# Reshaping an antibody Fv against PPT2

The target is human lysosomal thioesterase PPT2.

Target sequence: SYKPVIVVHGLFDSSYSFRHLLEYINETHPGTVVTVLDLFDGRESLRPLWEQVQGFREAVVPIMAKAPQGVHLICYSQGGLVCRALLSVMDDHNVDSFISLSSPQMGQYGDTDYLKWLFPTSMRSNLYRICYSPWGQEFSICNYWHDPHHDDLYLNASSFLALINGERDHPNATVWRKNFLRVGHLVLIGGPDDGVITPWQSSFFGFYDANETVLEMEEQLVYLRDSFGLKTLLARGAIVRCPMAGISHTAWHSNRTLYETCIEPWLS

Starting Fv, numbered sequentially along each chain: VH: QVQLVQSGAEVKKPGSSVKVSCKASGGTFSNYAISWVRQAPGQGLEYLGYIIPEYGTANYNEKFKGRVTITADKSTSTAYMELSSLRSEDTAVYYCARLSQWFEGRPYSFDYWGQGTMVTVSS VL: DVVMTQSPLSLPVTLGQPASISCRSSQSLVHSDGNTYLYWFQQRPGQSPRRLIYKVSNRDSGVPDRFSGSGSGTDFTLKISRVEAEDVGVYYCMQGTYWPPTFGQGTKLEIK

Predicted complex (target, then binder):
């Protein structure tokens, strides 16, 4: 039998968005128990990411307890950050495949419709004034805002991303790294035509330097210092990179070719 | 300094295929998108698609889907564009193009162009 | 596909006089990242195209300062403050905000 699959949705999203993904899993892995977590839906997805992590943790514990052989995570967009934090804070997780579906793993530096809705007069060049304030950090979008031109503010103000990346000292950093390293495989999915994740290479732990040149995962300080285990995972052969062109941000969970190429092989 | 050198002119019959090469030198090959653009005689420019060699991923203009294949060989720093089921209206100069040293994160931002390859399709 | 419309298609100009080329898109070119991916290319007779302007108004290295780009949203302009003999050729605008990238029809600049 196949390991259970847990699905974590993204910003302004709900379980219905994954109906096609569920169909694909049922076709290729019949009998697989798939749970799409129905928490922090819609507007509630704007709540601080640490609150979301706590709620999702409470939901996954009983599922993992019923599956001693392990589970898989499929985590979409903002949900991929929730899942990465889960893997760090849970010393008892049994996740085999962590599948990150077009998630802003190294942060976001691009305007979105939701940022424009929240802060209609702001542009990406000045959102740091809002996001790197205590008030701004109460919004999930700002928890992973990463302005490459104000790195000092990011490092001091980020209440989520700088911590889970090990970019700011934290007493639990060693334990979080140990927990994250218990994952069997890290499957990174994304592509250049996403249109929302900026830079799109954030889904592969790449990000801008101060000149907005994209540095790949292996060039990032967090990789080089092995702050949360990326270098160790790569050395083990546990990181799978699965880029695919031609897929827009909302289509990752409804594209059959993407599923067959990048997801299906890891749902043992 | 990036240089893009393309293969020579080709004359093809309708229904056949053509594969044009584009060899890059003078810079990093793998991380930059290589785009393909064509220009029919006396006409404007038309975008075909791109590949990012490091990721091995390519995207194609829907107008040419099923007929165009773009590939890359990292060991030789060479990109290829193959167009099949050729028609007389495919007669054009085919260019490869890529971004120079500055990278803005989008594959469609290119400033260096190859010299062009004339492909003539005639019966 | 985003339609890019240039005007005029033919532009005869007296040496030393200004020239202006208009480019209009069928929809806004403002990307979700806040950038506007509008480019201008020059193709001299018998040569490959050369990029002049990227992201509306930024001149590439080596492009003379008599070339300037402006505009926003759907309306864009390339200006040459004083046309020189070497400026003869065809000028294309291109949008890179939406897949696939699309070009205007071209504007042929000639010395009269």
């Amino acid at each position: 039998s196949y390991k259970p699959v847990i699905v974590v949705h993204g910003l302004f999203d709900s379980s219905y968005s994954f109906r096609h993904l569920l169909e694909y899993i049922n076709e290729t892995h019949p009998g697989t128990v798939v749970t799409v977590l129905d928490l922090f839906d819609g507007r509630e997805s704007l709540r601080p990411l640490w609150e979301q992590v706590q709620g999702f943790r409470e939901a996954v514990v009983p599922i993992m307890a019923k599956a001693p052989q392990g589970v898989h995570l499929i985590c979409y967009s903002q949900g991929g950050l929730v899942c990465r934090a889960l893997l760090s804070v849970m010393d008892d997780h049994n996740v085999d495949s962590f599948i990150s579906l077009s998630s802003p793993q190294m942060g976001q530096y691009g305007d979105t419709d939701y940022l424009k809705w929240l802060f209609p007069t702001s542009m990406r060049s000045n959102l740091y004034r809002i996001c790197y304030s205590p008030w701004g950090q109460e919004f999930s979008i700002c928890n992973y805002w990463h302005d490459p031109h104000h790195d000092d503010l990011y490092l001091n103000a980020s209440s989520f991303l700088a911590l889970i990346n090990g970019e700011r000292d934290h007493p639990n950093a060693t334990v979080w790294r140990k927990n994250f390293l218990r994952v069997g495989h890290l499957v990174l999915i994304g592509g250049p035509d996403d249109g929302v994740i900026t830079p799109w290479q954030s889904s592969f732990f790449g990000f801008y330097d101060a000149n907005e040149t994209v540095l790949e995962m292996e060039e990032q300080l967090v990789y080089l210092r092995d702050s949360f285990g990326l270098k160790t995972l790569l050395a083990r052969g546990a990181i799978v990179r699965c880029p695919m062109a031609g897929i827009s941000h909302t289509a990752w969970h409804s594209n059959r070719t993407l599923y067959e190429t990048c997801i299906e092989p890891w749902l043992s | 300094q990036v240089q893009l050198v393309q293969s020579g002119a080709e004359v093809k019959k309708p229904g056949s295929s053509v594969k044009v090469s584009c060899k890059a030198s003078g810079g990093t090959f793998s991380n930059y998108a290589i785009s393909w653009v064509r220009q029919a005689p006396g006409q404007g420019l038309e975008y075909l698609g791109y590949i990012i060699p490091e990721y091995g991923t390519a995207n194609y203009n829907e107008k040419f889907k099923g007929r165009v294949t773009i590939t890359a060989d990292k060991s030789t720093s060479t990109a290829y564009m193959e167009l099949s089921s050729l028609r007389s209206e495919d007669t054009a100069v085919y260019y490869c193009a890529r971004l120079s040293q500055w990278f803005e994160g989008r594959p469609y931002s290119f400033d260096y162009w190859g010299q062009g390859t004339m492909v003539t399709v005639s019966s | 596909d985003v339609v890019m419309t240039q005007s005029p298609l033919s532009l005869p100009v007296t040496l030393g006089q200004p020239a202006s080329i208009s480019c209009r898109s069928s929809q806004s070119l403002v990307h979700s990242d806040g950038n506007t991916y509008l480019y201008w290319f020059q193709q001299r007779p018998g040569q490959s195209p050369r990029r002049l302007i990227y992201k509306v108004s930024n001149r590439d290295s080596g492009v003379p300062d008599r070339f300037s780009g402006s505009g926003s949203g759907t309306d864009f302009t390339l200006k040459i403050s004083r046309v020189e003999a070497e400026d003869v050729g065809v000028y294309y605008c291109m949008q890179g905000t939406y897949w696939p990238p699309t070009f205007g029809q071209g504007t042929k600049l000639e010395i009269k």

All structures and binding effects here are computed predictions, not experimental measurements.

## 1. VL G34R

VL G34 lies in CDR-L1, and its contacts are unknown because the starting Fv cannot be placed reliably on PPT2. The variant ranks just as poorly. Its position is also uncertain, so the starting Fv remains the template.

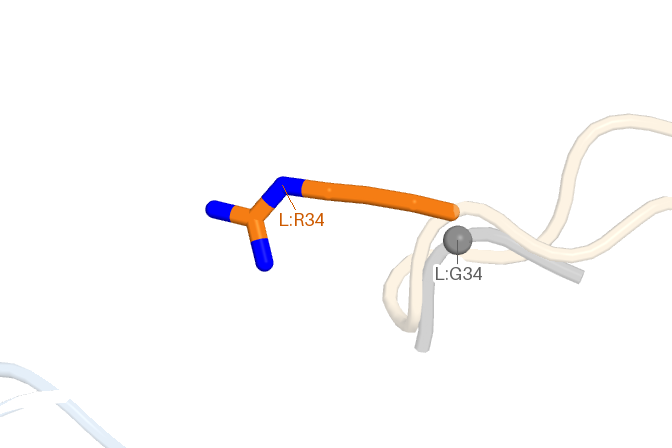
VL G34R in superposed models, with the old side chain gray, the new one orange and no target residue (blue in other close-ups) near enough to draw. Dashes in these pictures mark polar contacts in a single prediction; the text goes by what most predictions agree on, which may be fewer bonds.

## 2. VH N59H+L99G+R106T

These substitutions alter VH N59 in CDR-H2 and two CDR-H3 residues, none with known contacts. The ranking stays equally low. No dependable binding geometry emerges, and the template is unchanged.

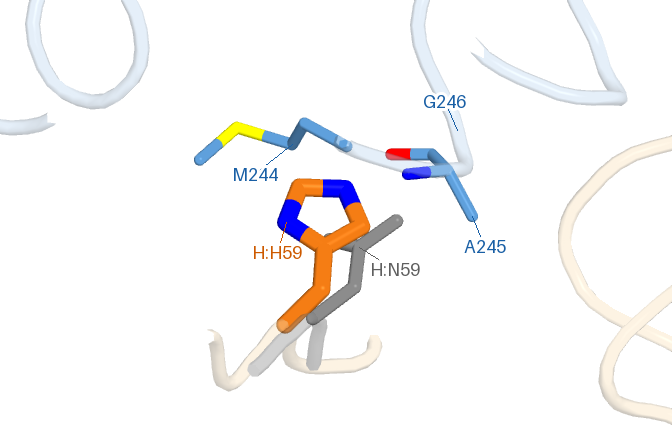
VH N59H in superposed models, beside target M244, A245 and G246.

## 3. VH G105S+R106T+S109Y

All three positions belong to CDR-H3, whose partners in the template are undefined. This variant ranks no better. It still lacks a credible placement and is set aside.

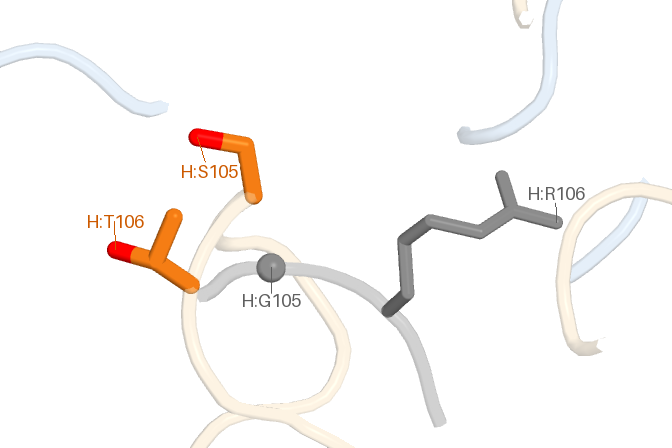
VH G105S+R106T in superposed models, with no target residue in drawing range.

## 4. VH A33Y+E104D+G105S + VL H31R

The changes span CDR-H1, CDR-H3 and CDR-L1, at residues without assignable contacts. The result ranks as poorly as the template, which is kept. The modelled complex is too uncertain to interpret.

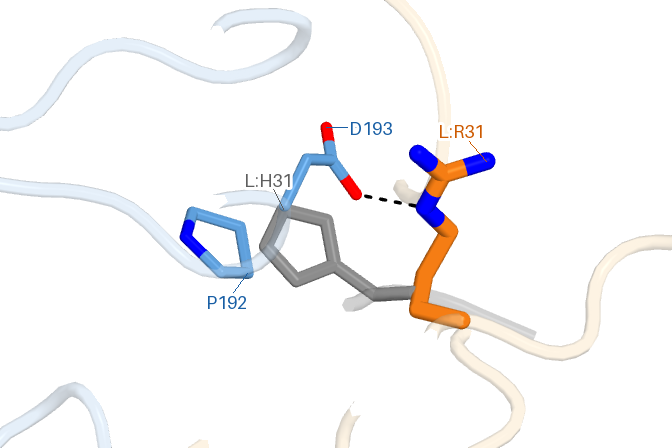
VL H31R in superposed models, near target P192 and D193.

## 5. VH L99G+E104D+S109Y

In CDR-H3, with its contacts undefined, a leucine becomes glycine, an acidic side chain shortens and a serine becomes tyrosine. The variant ranks far higher and becomes the template.

The Fv now has a defined position, yet none of the new residues touches PPT2 consistently. They may instead shape the loop so that its other residues can engage. Each appeared earlier in a different combination without benefit, and none can take the credit alone.

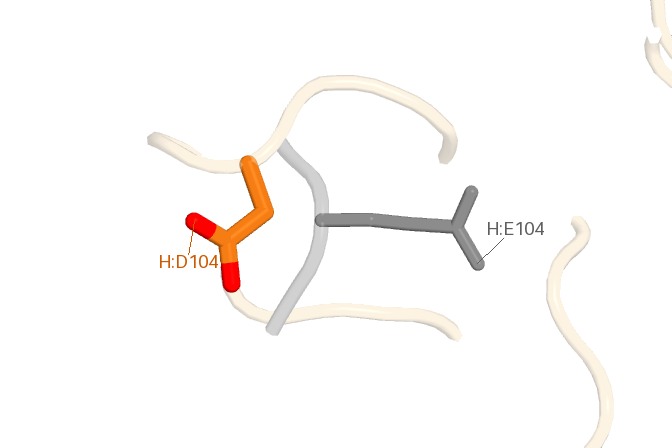
VH E104D in superposed models, with no target residue close enough to show.

## 6. VH G105S + VL H31R

VH G105 grazes target P192 and W200, while VL H31 hydrogen-bonds to the target P192 backbone. Predicted affinity is essentially unchanged, and the template stays.

VH S105 only brushes target W200 and Q201, and VL R31 repeats the histidine's bond. Similar interactions seem to replace the old ones, and contact shifts elsewhere bring no net benefit.

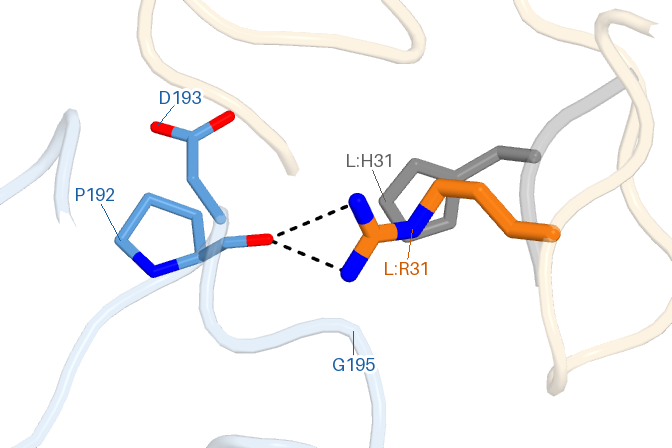
VL H31R with target P192, D193 and G195.

## 7. VH R106L+P107V

VH R106 rests against target P192, hydrogen-bonds to its backbone and forms a salt bridge with target D193. VH P107 lies against target A245. The pair probably ranks worse and is not adopted.

VH L106 and V107 preserve the packing, but leucine cannot supply arginine's polar interactions. That may matter, as may the loss of proline's rigidity or of packing against target R241, C242 and P243.

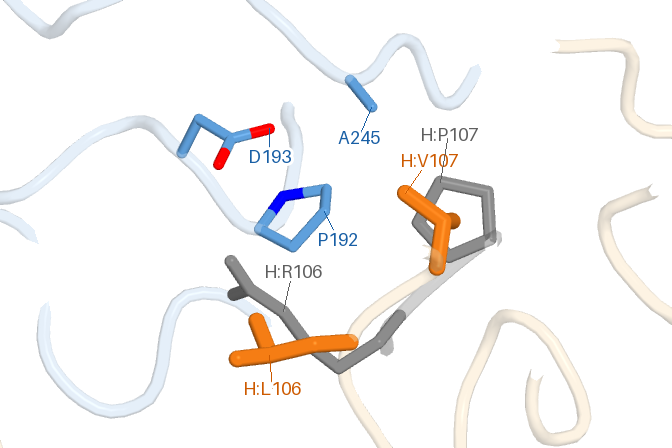
VH R106L+P107V with target P192, D193 and A245.

## 8. VL N35D

VL N35, in CDR-L1, has no persistent contact with PPT2. Aspartate here is predicted to weaken binding, so the template keeps asparagine.

VL D35 makes no lasting contact either, suggesting an indirect effect of the added charge. Some contacts form elsewhere, but VH I52, T57 and W102 lose their packing against target P243, C242 and F204, respectively.

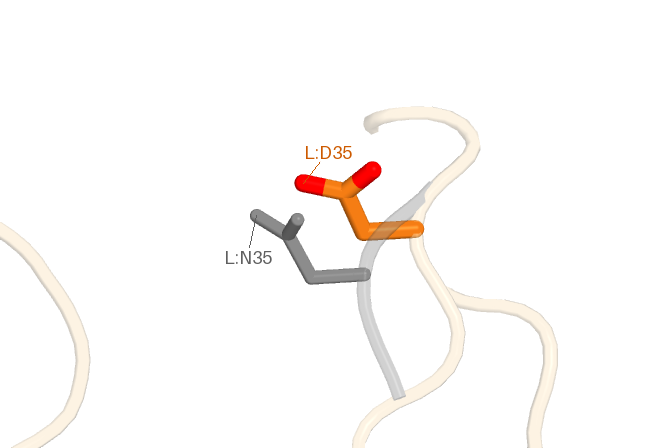
VL N35D, with no target residue in drawing range.

## 9. VH A33Y + VL H31R

VH A33, in CDR-H1, has no regular target partner, and VL H31 bonds to the target P192 backbone. Predicted affinity is higher, and both substitutions enter the template.

VH Y33 reaches target A245. VL R31 hydrogen-bonds to the backbones of target P192 and D193 and leans on the latter. The longer side chains plausibly fill unused space. Arginine brought no gain in variant 6, which hints at a role for tyrosine, but neither is tested alone. Both were also in variant 4, so their benefit may depend on the altered CDR-H3.

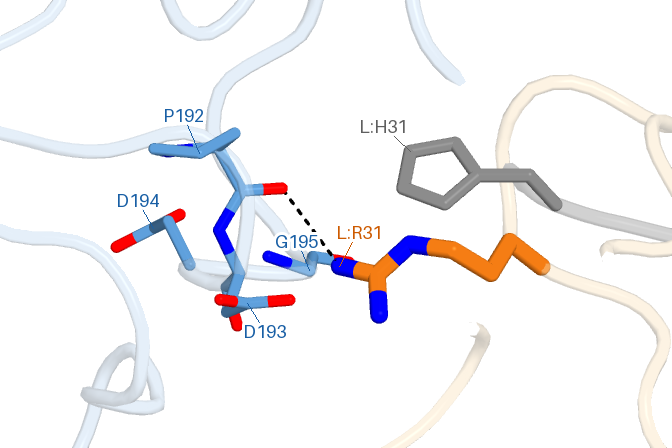
VL H31R with target P192, D193, D194 and G195.

## 10. VL S32Y+D33T

In CDR-L1, VL S32 hydrogen-bonds to the target G195 backbone, while VL D33 has no consistent partner. Together the substitutions are predicted to destabilize the complex, and they are dropped.

VL Y32 bonds to target D113 and packs against it and G195, while VL T33 skims target D111 and T198. The serine's bond disappears, as does VH W102 packing against target R241. The bulky ring may shift the Fv, though threonine could also be responsible.

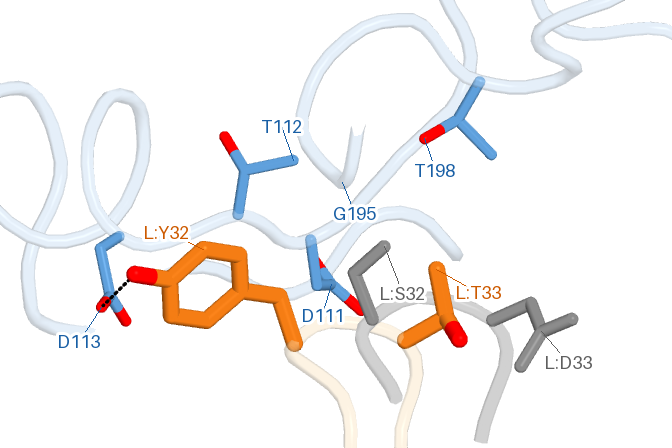
VL S32Y+D33T with target D111, T112, D113, G195 and T198.

## 11. VH P107W

VH P107 sits against target A245. With tryptophan, the variant ranks about level with the template, so proline stays.

VH W107 covers both target P192 and A245. However, VH R106 loses its P192 packing and its salt bridge to target D193, and VH Y108 loses its hydrogen bond to that aspartate. Gains and losses appear to cancel.

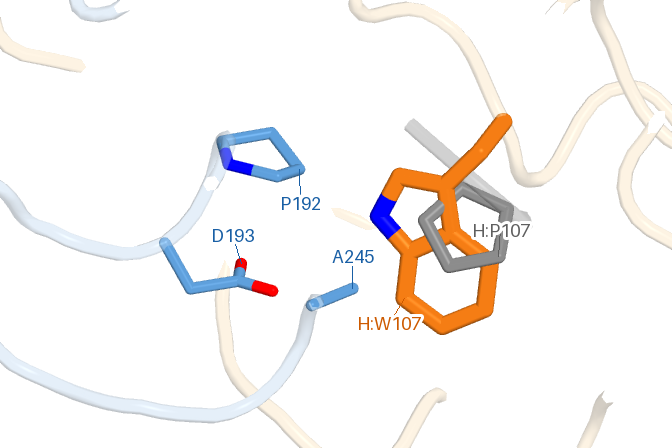
VH P107W with target P192, D193 and A245.

## 12. VH G105S

VH G105 lightly touches target P192 and W200. Serine alone leaves predicted binding much the same and is not retained.

A backbone hydrogen bond links VH S105 to target W200, and some packing appears elsewhere. Meanwhile VH F103 loses its packing against target Q201, V214 and L215, which may offset those additions.

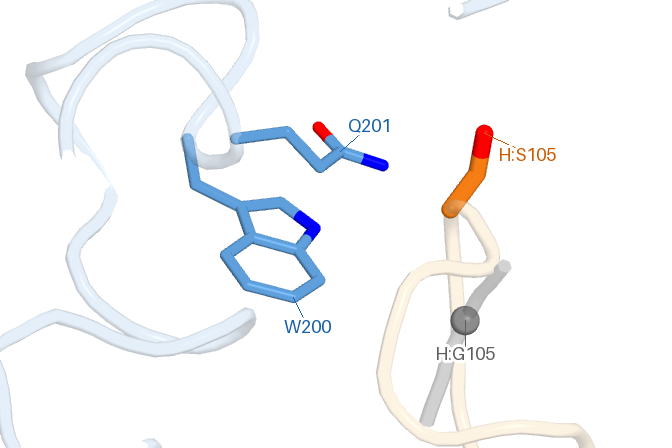
VH G105S with target W200 and Q201.

## 13. VH G105S+R106T+Y112V

VH G105 brushes target P192 and W200, VH R106 engages target P192 and D193, and VH Y112, at the base of CDR-H3, has no sustained contact. The combination is predicted to strengthen binding and becomes the template.

VH S105 now hydrogen-bonds to target Q201, whereas VH T106 and V112 make no stable contact. VH P107 moves from target A245 to P192. VL S32 trades its bond with target G195 for a backbone bond with D111, and the VL D33 backbone bonds to target R124. Since serine alone was neutral, one or both companions probably help the loops settle differently, outweighing the lost salt bridge.

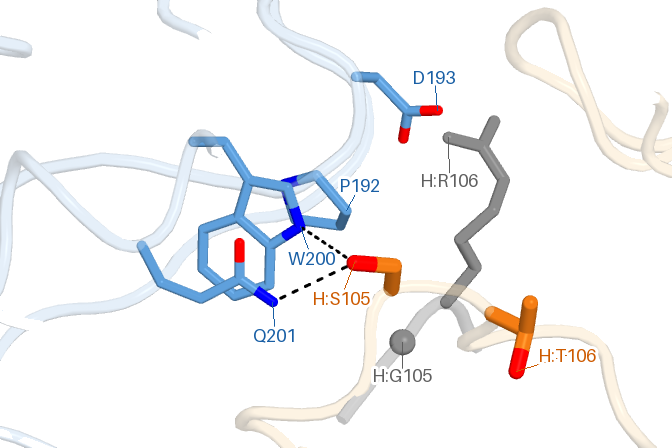
VH G105S+R106T with target P192, D193, W200 and Q201.

## 14. VH Q101K+F110M + VL N35D

Neither the two CDR-H3 residues nor VL N35 touches PPT2 consistently. The ranking hardly moves, and the template stands.

The replacements form no lasting contacts either. The penalty seen for VL N35D in variant 8 is not evident, perhaps because the template or accompanying substitutions differ. The contacts do not explain it.

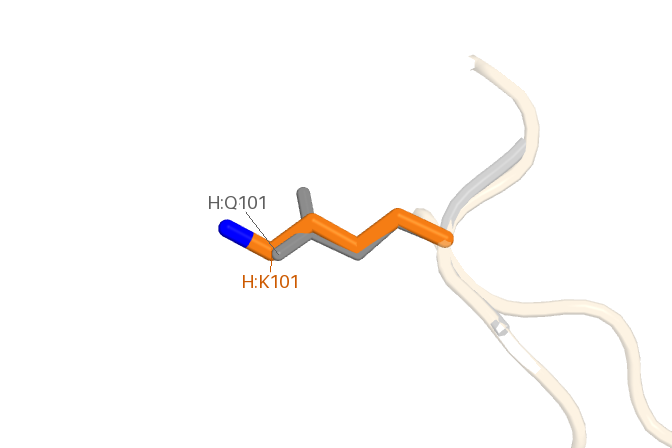
VH Q101K, with no target residue near enough to draw.

## 15. VH Q101K

VH Q101 has no regular partner on the target. Lysine alone ranks about the same, and glutamine is kept.

VH K101 also fails to engage PPT2, which likely explains the tolerance. VH P107 loses its packing against target P192 at no apparent cost.

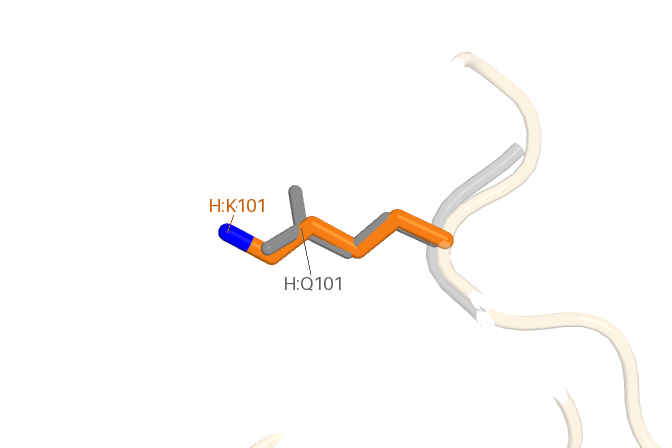
VH Q101K, with no target residue in drawing range.

## What PPT2 asks of a binder

Variant 13 is the best design overall and ranks far above the start, with a confidently modelled interface. It carries VH A33Y+L99G+E104D+G105S+R106T+S109Y+Y112V and VL H31R.

Final Fv: VH: QVQLVQSGAEVKKPGSSVKVSCKASGGTFSNYYISWVRQAPGQGLEYLGYIIPEYGTANYNEKFKGRVTITADKSTSTAYMELSSLRSEDTAVYYCARGSQWFDSTPYYFDVWGQGTMVTVSS VL: DVVMTQSPLSLPVTLGQPASISCRSSQSLVRSDGNTYLYWFQQRPGQSPRRLIYKVSNRDSGVPDRFSGSGSGTDFTLKISRVEAEDVGVYYCMQGTYWPPTFGQGTKLEIK

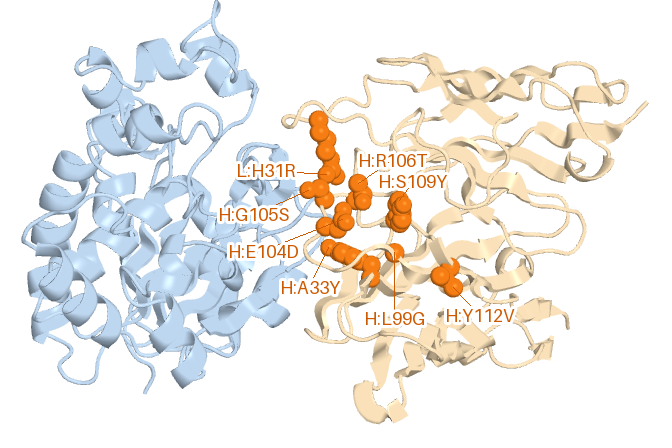
The final complex, with PPT2 pale blue, the Fv pale orange and side chains that differ from the start as orange spheres.

The predictions favor aromatic and hydrophobic packing along target R241 to A245, supplied by VH Y33, Y50, I52 and Y55, with VH Y50, T57 and N59 hydrogen-bonding to that stretch's backbone. Large CDR-H3 aromatics extend the surface: VH W102 meets target W200, F204, R241 and P243, and VH F103 meets target Q201 and V214 to E216. Most of these roles are inferred from the model without a direct substitution test.

Polar partners complete the favored interface. In the final model, VL R31 forms a salt bridge with target D193, VH Y108 hydrogen-bonds to it and VL W99 packs against it. Small hydroxyl side chains suit VH 105, facing target Q201, and VL 32, facing target T198.

The predictions also favor keeping VH G99, D104 and Y109 together, and VH S105 alongside T106 and V112, probably for loop shape. They disfavor VL S32Y+D33T, VL N35D in at least one setting, and probably VH R106L+P107V. Extra bulk at VH 107 earns nothing when its neighbours lose their contacts in exchange.